The target is a protein-tyrosine-phosphatase from Edaphobacter modestus.

Target sequence: MLFVCEHGNVKSLMAASYFNQLAQELRLPFRAVSRGIAPDSTTVPPAIIQGLRADGFDVSSFHPSAVTSSDVSASQRVITIGTVLPVDAQLASAQPKIEQWNDVPPASVGYGATRDSLKRHIKELVEQLDKR

Starting minibinder sequence: SNEEFLRYVEGLSEEEVFKIKAELIKELHDLYKQLIKAIAEGKSKKEINRIKRKAKIAYDRIKIVTPMVS

Here is the predicted structure of the unmutated complex.
């Protein structure tokens, strides 16, 4: 599973964290990674570290990576969160495996609104995977 | 025009602008898919450029609305 947001250190990191927790709890054979279209920092913002820590995640050592065509071609599912995958990365994917989550509020509006939106999407995604 | 688009969205609520941004992102993604397909099918340069121009409009509109909802 590949989650992609603009910078790779907020929405996609939150999504991957909640996905991996739920998949582990349900003993599903899926794990997720986080990438950015254009990472602009080497670290996670403190507010995101604190918010995820309150939910039991330690992301203080996470460093965002730019998405590559290899990331896309190696992933069973690719989810974009409020961003557009570049043309060369879209070429690497088998359409229609790119899913778009464009309704996730930005974390600057409020951490809780972003978190709740991502958790709702993650629950729906995992339910689809579990029904296999 | 970009000026007409800006005047239009300036009259809207933040929630309405966010929904427009979400629609533009989906549109740009779909235009990139169309561009890939048109190139692979050997469509004319004229048709490919038409898709590119539509993609630039959507891209520019995303840039216009992004500061309004962040």
């Amino acid at each position: 599973m590949l989650f992609v947001c603009e910078h790779g250190n907020v929405k996609s990191l939150m999504a991957a964290s909640y996905f991996n927790q739920l998949a582990q709890e349900l003993r599903l054979p899926f794990r997720a990674v986080s990438r950015g279209i254009a990472p602009d920092s080497t670290t996670v913002p403190p507010a995101i570290i604190q918010g995820l820590r309150a939910d039991g995640f330690d992301v203080s050592s996470f460093h965002p990576s730019a998405v590559t065509s290899s990331d896309v071609s190696a992933s069973q599912r690719v989810i974009t969160i409020g961003t557009v995958l570049p043309v060369d990365a879209q070429l690497a994917s088998a359409q229609p495996k790119i899913e778009q989550w464009n309704d996730v509020p930005p974390a600057s509006v409020g951490y809780g609104a972003t978190r709740d939106s991502l958790k709702r999407h993650i629950k729906e995604l995992v339910e689809q995977l579990d029904k296999r | 025009s970009n000026e007409e688009f800006l005047r239009y969205v300036e009259g809207l609520s933040e929630e309405e602008v966010f929904k427009i941004k979400a629609e533009l992102i989906k549109e740009l993604h779909d235009l990139y898919k169309q561009l890939i397909k048109a190139i692979a099918e050997g469509k004319s340069k004229k048709e490919i450029n038409r898709i590119k121009r539509k993609a630039k409009i959507a891209y520019d509109r995303i840039k216009i609305v992004t500061p309004m909802v962040s």

Every structure and outcome described here is a computed prediction, and none comes from a laboratory measurement.

The first mutant, H29P, replaces a histidine in the binder's second helix that hydrogen-bonds to target Q90 and packs against target I98 and Q100. H29P is a large predicted loss for binding. The mutant cannot be placed reliably on the target. Proline lacks both the histidine's polar groups and the backbone NH that a helix needs, so it probably disturbs the helix as well as the contacts. The starting design remains the template, the best design so far and the basis for the next mutant.

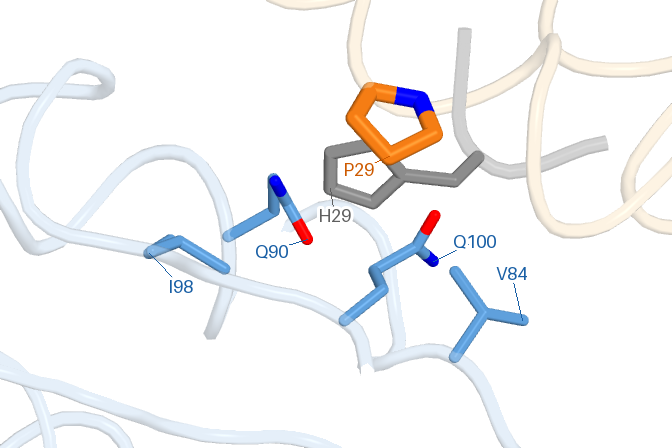
H29P near target Q90, I98 and Q100, with the old side chain gray, the new one orange and target residues blue. Throughout, dashed lines are the polar contacts of just the one model drawn; a bond that most other predictions lack is treated as absent in the text.

Y32E replaces a tyrosine on the same helix that rests against target V84 and V87. If you make this substitution, predicted binding drops sharply. Again, no dependable bound arrangement emerges. The valines offer a nonpolar surface, and a charged glutamate would probably give up water there with little in return.

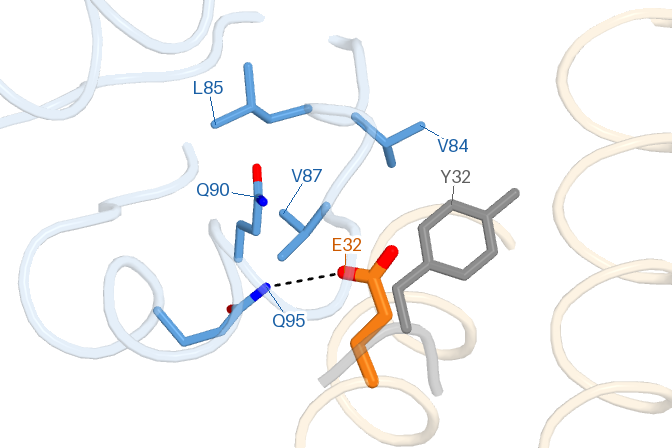
Y32E among target V84, L85, V87 and Q90.

I25N alters a binder isoleucine that lies against target G82, V84 and N102. The prediction marks this mutant as probably a better binder. The asparagine still touches V84 and N102, and it hydrogen-bonds to N102 and the backbone of G82, while its own backbone bonds to target Q100. Binder Y32 also picks up contact with target Q90. A short amide seems to suit this loop surface, whose polar groups an isoleucine side chain cannot satisfy. I25N becomes the template.

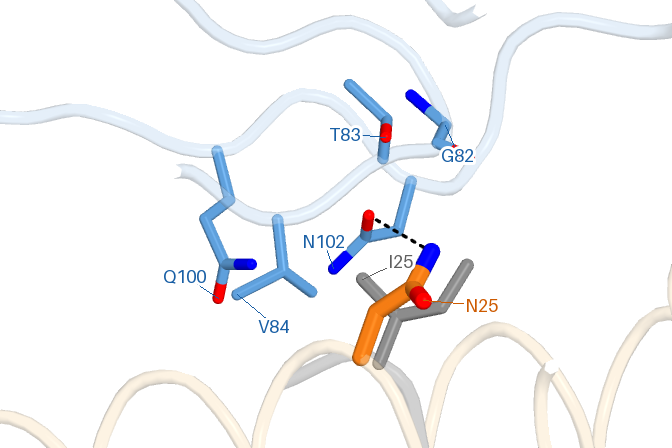
I25N beside target G82, V84, Q100 and N102.

N25L/S70W replaces that asparagine together with the binder's last residue, a serine whose backbone hydrogen-bonds to target S108. The pair makes predicted binding weaker. L25 packs against target G82, T83, V84 and N102 and keeps the backbone bond to Q100, but it cannot form the side-chain hydrogen bonds. W70 lies on target P106, without the bond to S108. Both sites exchange polar bonds for packing, and either could account for the loss.

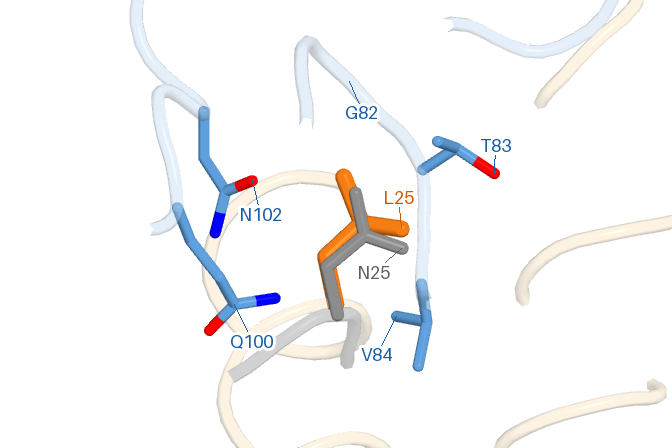
N25L beside target G82, T83, V84 and N102.

Y32L changes the binder tyrosine that, in the template, spans target V84, P86, V87 and Q90. Given Y32L, the model expects diminished binding. Leucine retains V87 and Q90 but no longer reaches V84 or P86. Being nonpolar is evidently not enough, and the reach of the tyrosine ring probably matters too.

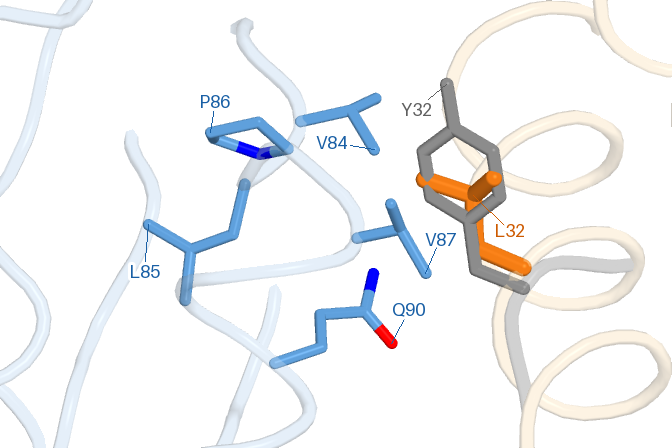
Y32L with target V84, P86, V87 and Q90.

N25H/K33S replaces the binder's hydrogen-bonding asparagine and a lysine that only grazes target Q90. The combination is a predicted loss for binding. S33 forms a hydrogen bond to Q90, while H25 merely packs against target G82 and V84. The lost bonds at position 25 may outweigh the new one, although the effects cannot be separated.

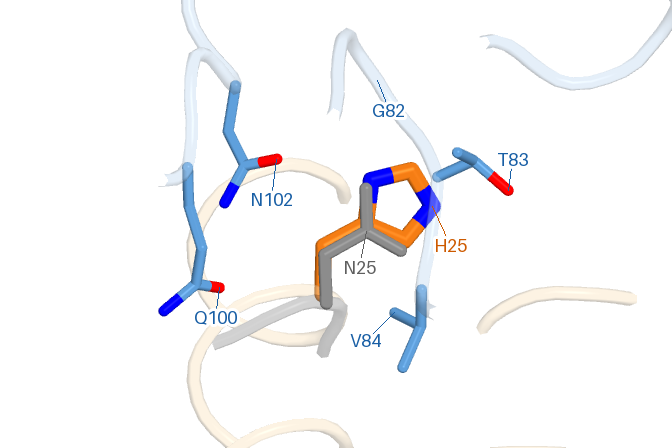
N25H near target G82, V84, Q100 and N102.

F18Y/S70N alters binder F18, which sits against target D103 and P106, and the terminal serine bonded to target S108. If you make both substitutions, modelled binding goes down steeply. Y18 keeps P106 and hydrogen-bonds to the backbone of target N102 and V104, but loses its packing against D103. N70 only brushes P106 and S108. The contacts do not readily explain so large a decline, but they show that added hydrogen bonds need not improve a design.

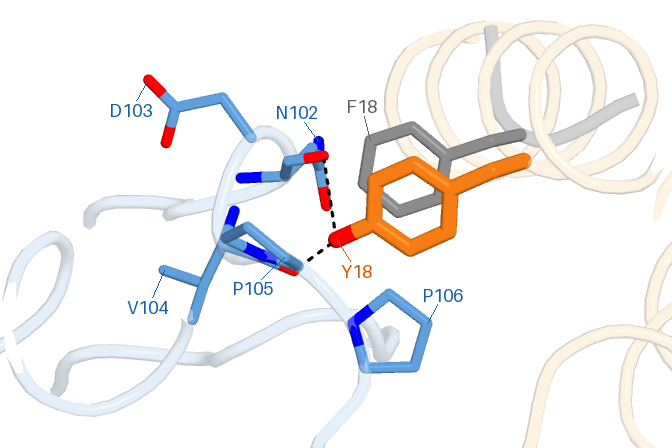
F18Y beside target N102, D103, V104 and P106.

N25S/K33R changes the binder asparagine that links target G82 and N102, along with the lysine at the edge of target Q90. This mutant is predicted to be a much worse binder. S25 keeps only its backbone bond to target Q100, and R33 finds no lasting partner. Serine is polar but probably too short to bridge the site, although the arginine may also contribute.

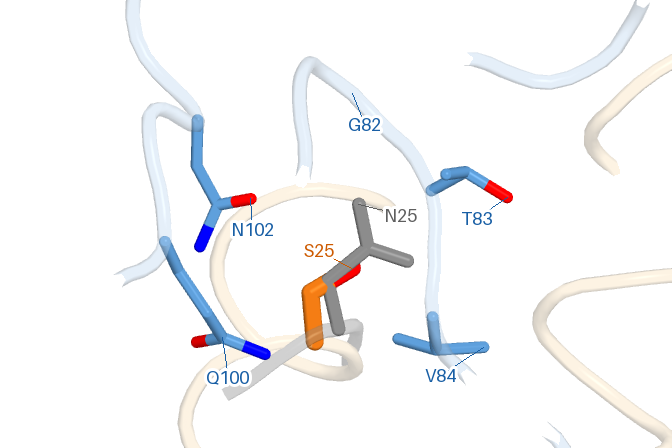
N25S near target G82, V84, Q100 and N102.

F18L replaces only the binder phenylalanine that contacts target D103 and P106. It makes predicted binding much weaker. Leucine holds no steady contact, and the binder shifts on the target. Binder N25 loses its packing against target V84 and N102 and its backbone bond to Q100. Farther along the helix, Y32 gains bonds to the backbone of target L85 and V87, and binder L35 meets target L91, but these do not make up the difference. The phenyl ring appears to anchor its end of the helix.

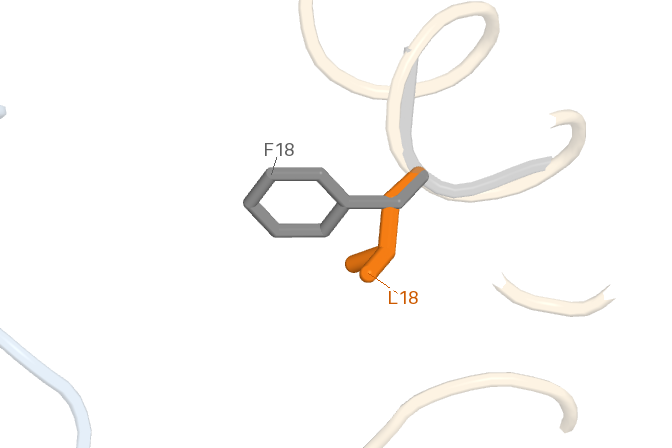
F18L, with the old binder laid onto the new pose and no target residue near enough to be drawn.

A22S/Y32L combines a change to binder A22, which touches target N102, with replacement of the tyrosine covering target V84, P86, V87 and Q90. Given this pair, the model expects greatly diminished binding. S22 hydrogen-bonds to the backbone of N102, L32 again reaches only V87 and Q90, and binder H29 loses its bond to Q90. The decline exceeds that of Y32L alone, which suggests that the serine adds a cost in this setting despite its new bond.

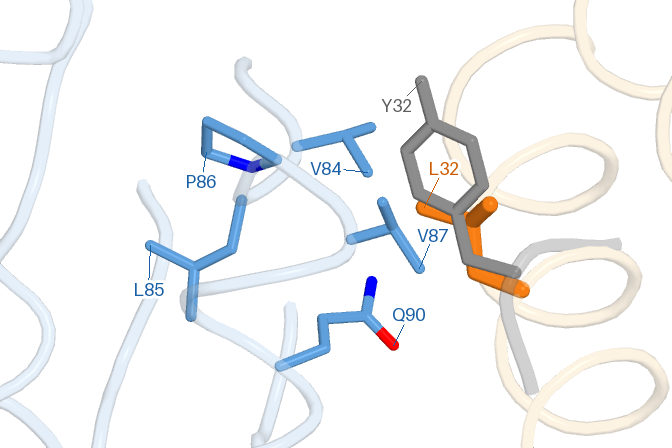
Y32L, as part of the double mutant, with target V84, P86, V87 and Q90.

K21Y/V69A alters two marginal binder residues: K21 skims target G82, and V69, in the third helix, skims target P106. The pair is a loss for binding in the prediction. Y21 packs against G82 and bonds to its backbone, while A69 stays marginal. Binder N25, however, loses both its bond and its packing with target N102. The tyrosine, one helical turn away, may gain its contact at the asparagine's expense.

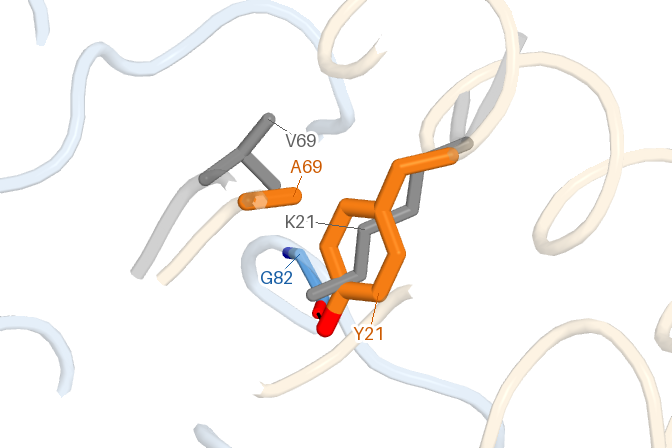
K21Y and V69A, with target G82.

E14F/K33R replaces a glutamate early in the binder's second helix, which has no regular contact with the target, and the lysine that grazes target Q90. If you make these substitutions, predicted binding goes up. F14 packs against target P106 and V109, whereas R33 remains as peripheral as the lysine was. Extending the interface onto this nonpolar patch is the likeliest explanation, though E14F is not tested alone. The mutant becomes the template, which now carries E14F/I25N/K33R.

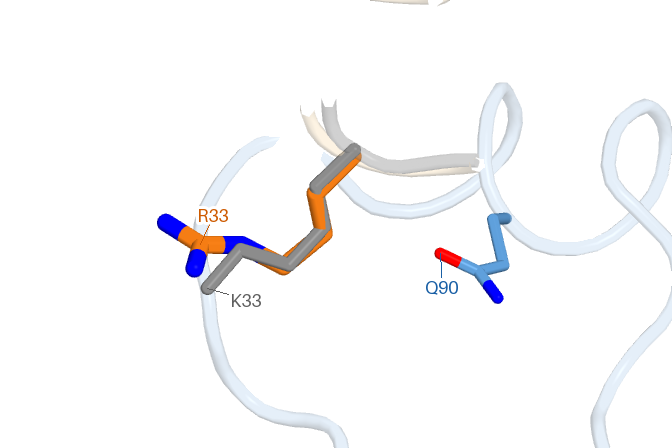
K33R beside target Q90.

K26Y/L28F changes binder K26, lightly in touch with target Q100 and N102, and binder L28, which rests on target V84. The model rates it as probably a far worse binder. Y26 packs against Q100 and N102, and F28 against V84 and V87. Binder Y59 and I62 also reach V84, and Y32 bonds to the backbone of target Q90. Yet Y32 leaves V84, binder A22 leaves N102, and N25 loses its backbone bond to Q100. The added bulk seems to displace a better set of contacts.

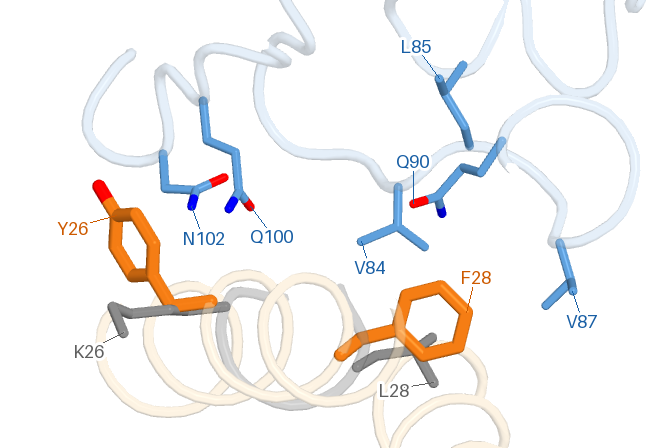
L28F and K26Y with target V84, V87, Q100 and N102.

K26T/H29S replaces the same lysine and the binder histidine that engages target Q90, I98 and Q100. These substitutions make modelled binding weaker. T26 gains a hydrogen bond to target N102, but S29 makes only glancing contact with target V84 and Q100. Serine should preserve a helix better than proline does, so the loss hints that the histidine side chain itself matters, with the caveat that position 26 also changes.

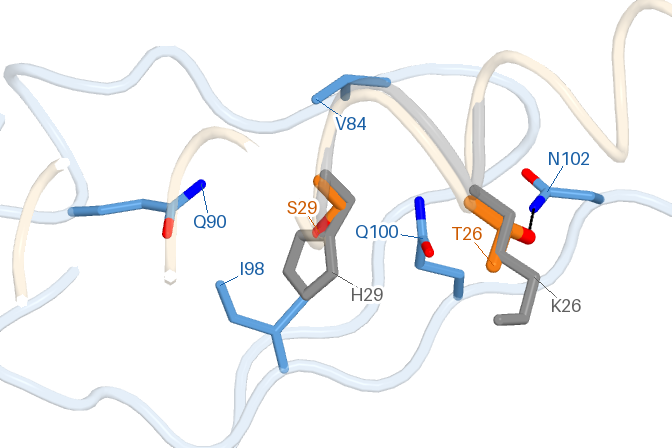
H29S and K26T near target Q90, I98, Q100 and N102.

A22Q lengthens the small binder residue that lies against target N102. Given A22Q, the model expects essentially unaltered binding. Glutamine keeps N102 and also reaches target D103. There appears to be room here, but the extra contact may only offset the cost of restraining a flexible side chain. The template keeps alanine.

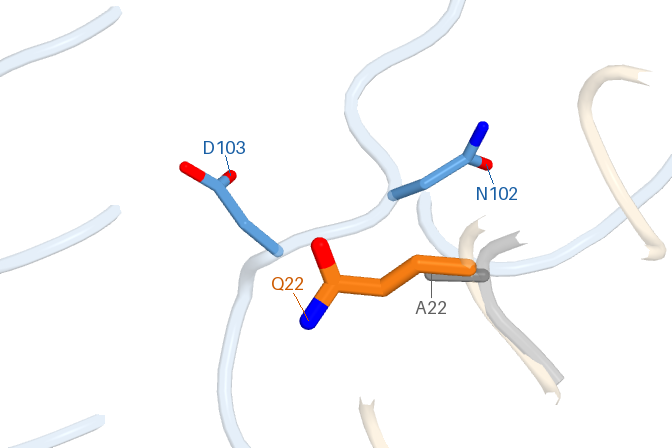
A22Q beside target N102 and D103.

L28E/I36T replaces two nonpolar binder residues, L28 on target V84 and I36 on target V87, Q90 and L91. The pair is a severe predicted loss for binding. No trustworthy complex is obtained, so new contacts cannot be assigned. Placing a charge and a hydroxyl against a largely hydrophobic surface is probably unfavorable, though the share of each is unknown.

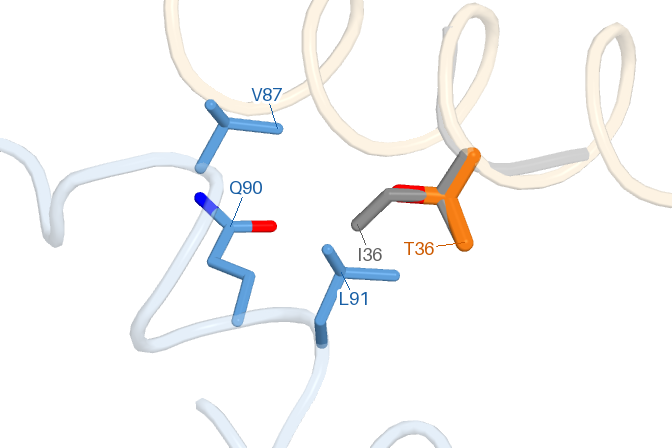
I36T with target V87, Q90 and L91, the mutant laid onto the earlier design's pose.

N25Q/Y32W enlarges two binder residues. In the current template, N25 touches target V84 and bonds to N102 and, through its backbone, to Q100, while Y32 covers target V84, P86, V87 and Q90. If you make both changes, computed binding goes down. Q25 bonds to the backbone of target G82 and packs against G82, V84 and N102, but loses the bonds to N102 and Q100. W32 retains only V87. Each substitution keeps its chemical class, so size and shape are the likely difficulty.

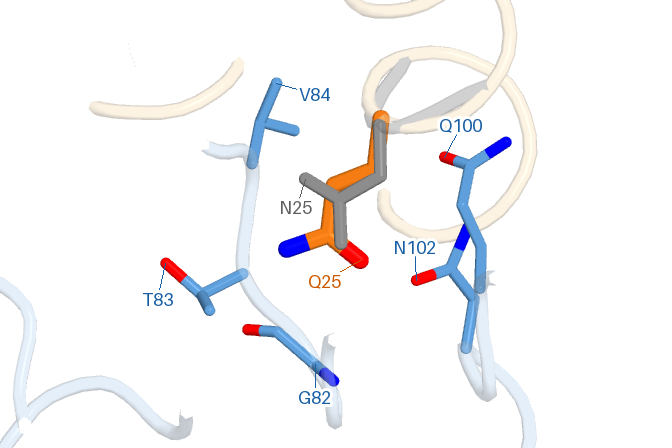
N25Q near target G82, V84, Q100 and N102.

I36V trims the binder isoleucine that contacts target V87, Q90 and L91. The prediction marks it as probably a neutral change. Valine keeps Q90 and L91 but loses V87, and binder H29 loses its bond to Q90. These losses have little apparent cost, perhaps because a branched hydrophobic group still covers L91. The template keeps isoleucine.

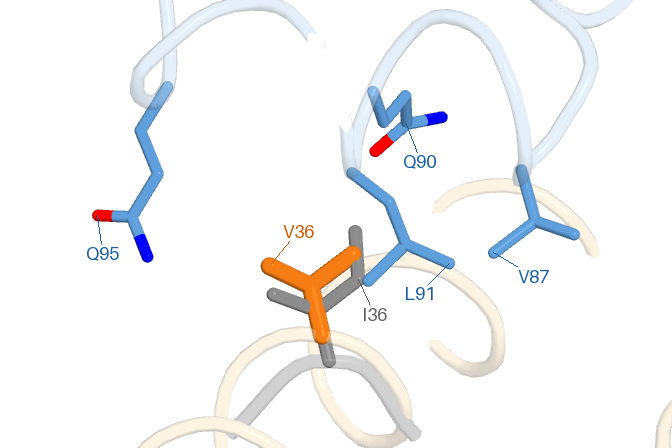
I36V with target V87, Q90 and L91.

The best design overall is E14F/I25N/K33R. It has a confidently modelled interface and is predicted to bind far better than the starting design.

Final sequence: SNEEFLRYVEGLSFEEVFKIKAELNKELHDLYRQLIKAIAEGKSKKEINRIKRKAKIAYDRIKIVTPMVS

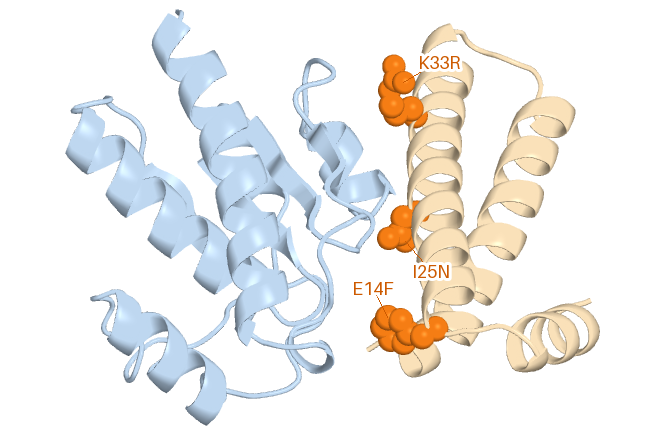
The final complex, with the target pale blue, the binder pale orange and the side chains that differ from the start as orange spheres.

For this target, the predictions favor a binder helix that presents a polar center between largely nonpolar ends. At one end, binder F18 meets target D103 and F14 covers target P106 and V109, with the backbone of binder S70 bonding to target S108 nearby. At the other, binder L28, Y32 and I36 cover the surface formed by target V84, P86, V87, Q90 and L91. Position 32 does best with tyrosine, while position 36 accepts isoleucine or valine.

In the center, the predictions favor asparagine at binder position 25, which is suitably sized to bond with target N102 while its backbone meets Q100. They also favor histidine at 29, against target Q90, I98 and Q100. Binder position 22 tolerates alanine or glutamine, and position 33 contributes little direct contact.

The same predictions argue against proline within the binding helix, charged groups facing the target's valines, smaller side chains at binder positions 18 and 32, and added bulk around N25. A new hydrogen bond or packing contact tends to accompany better predicted binding only when the main existing contacts survive.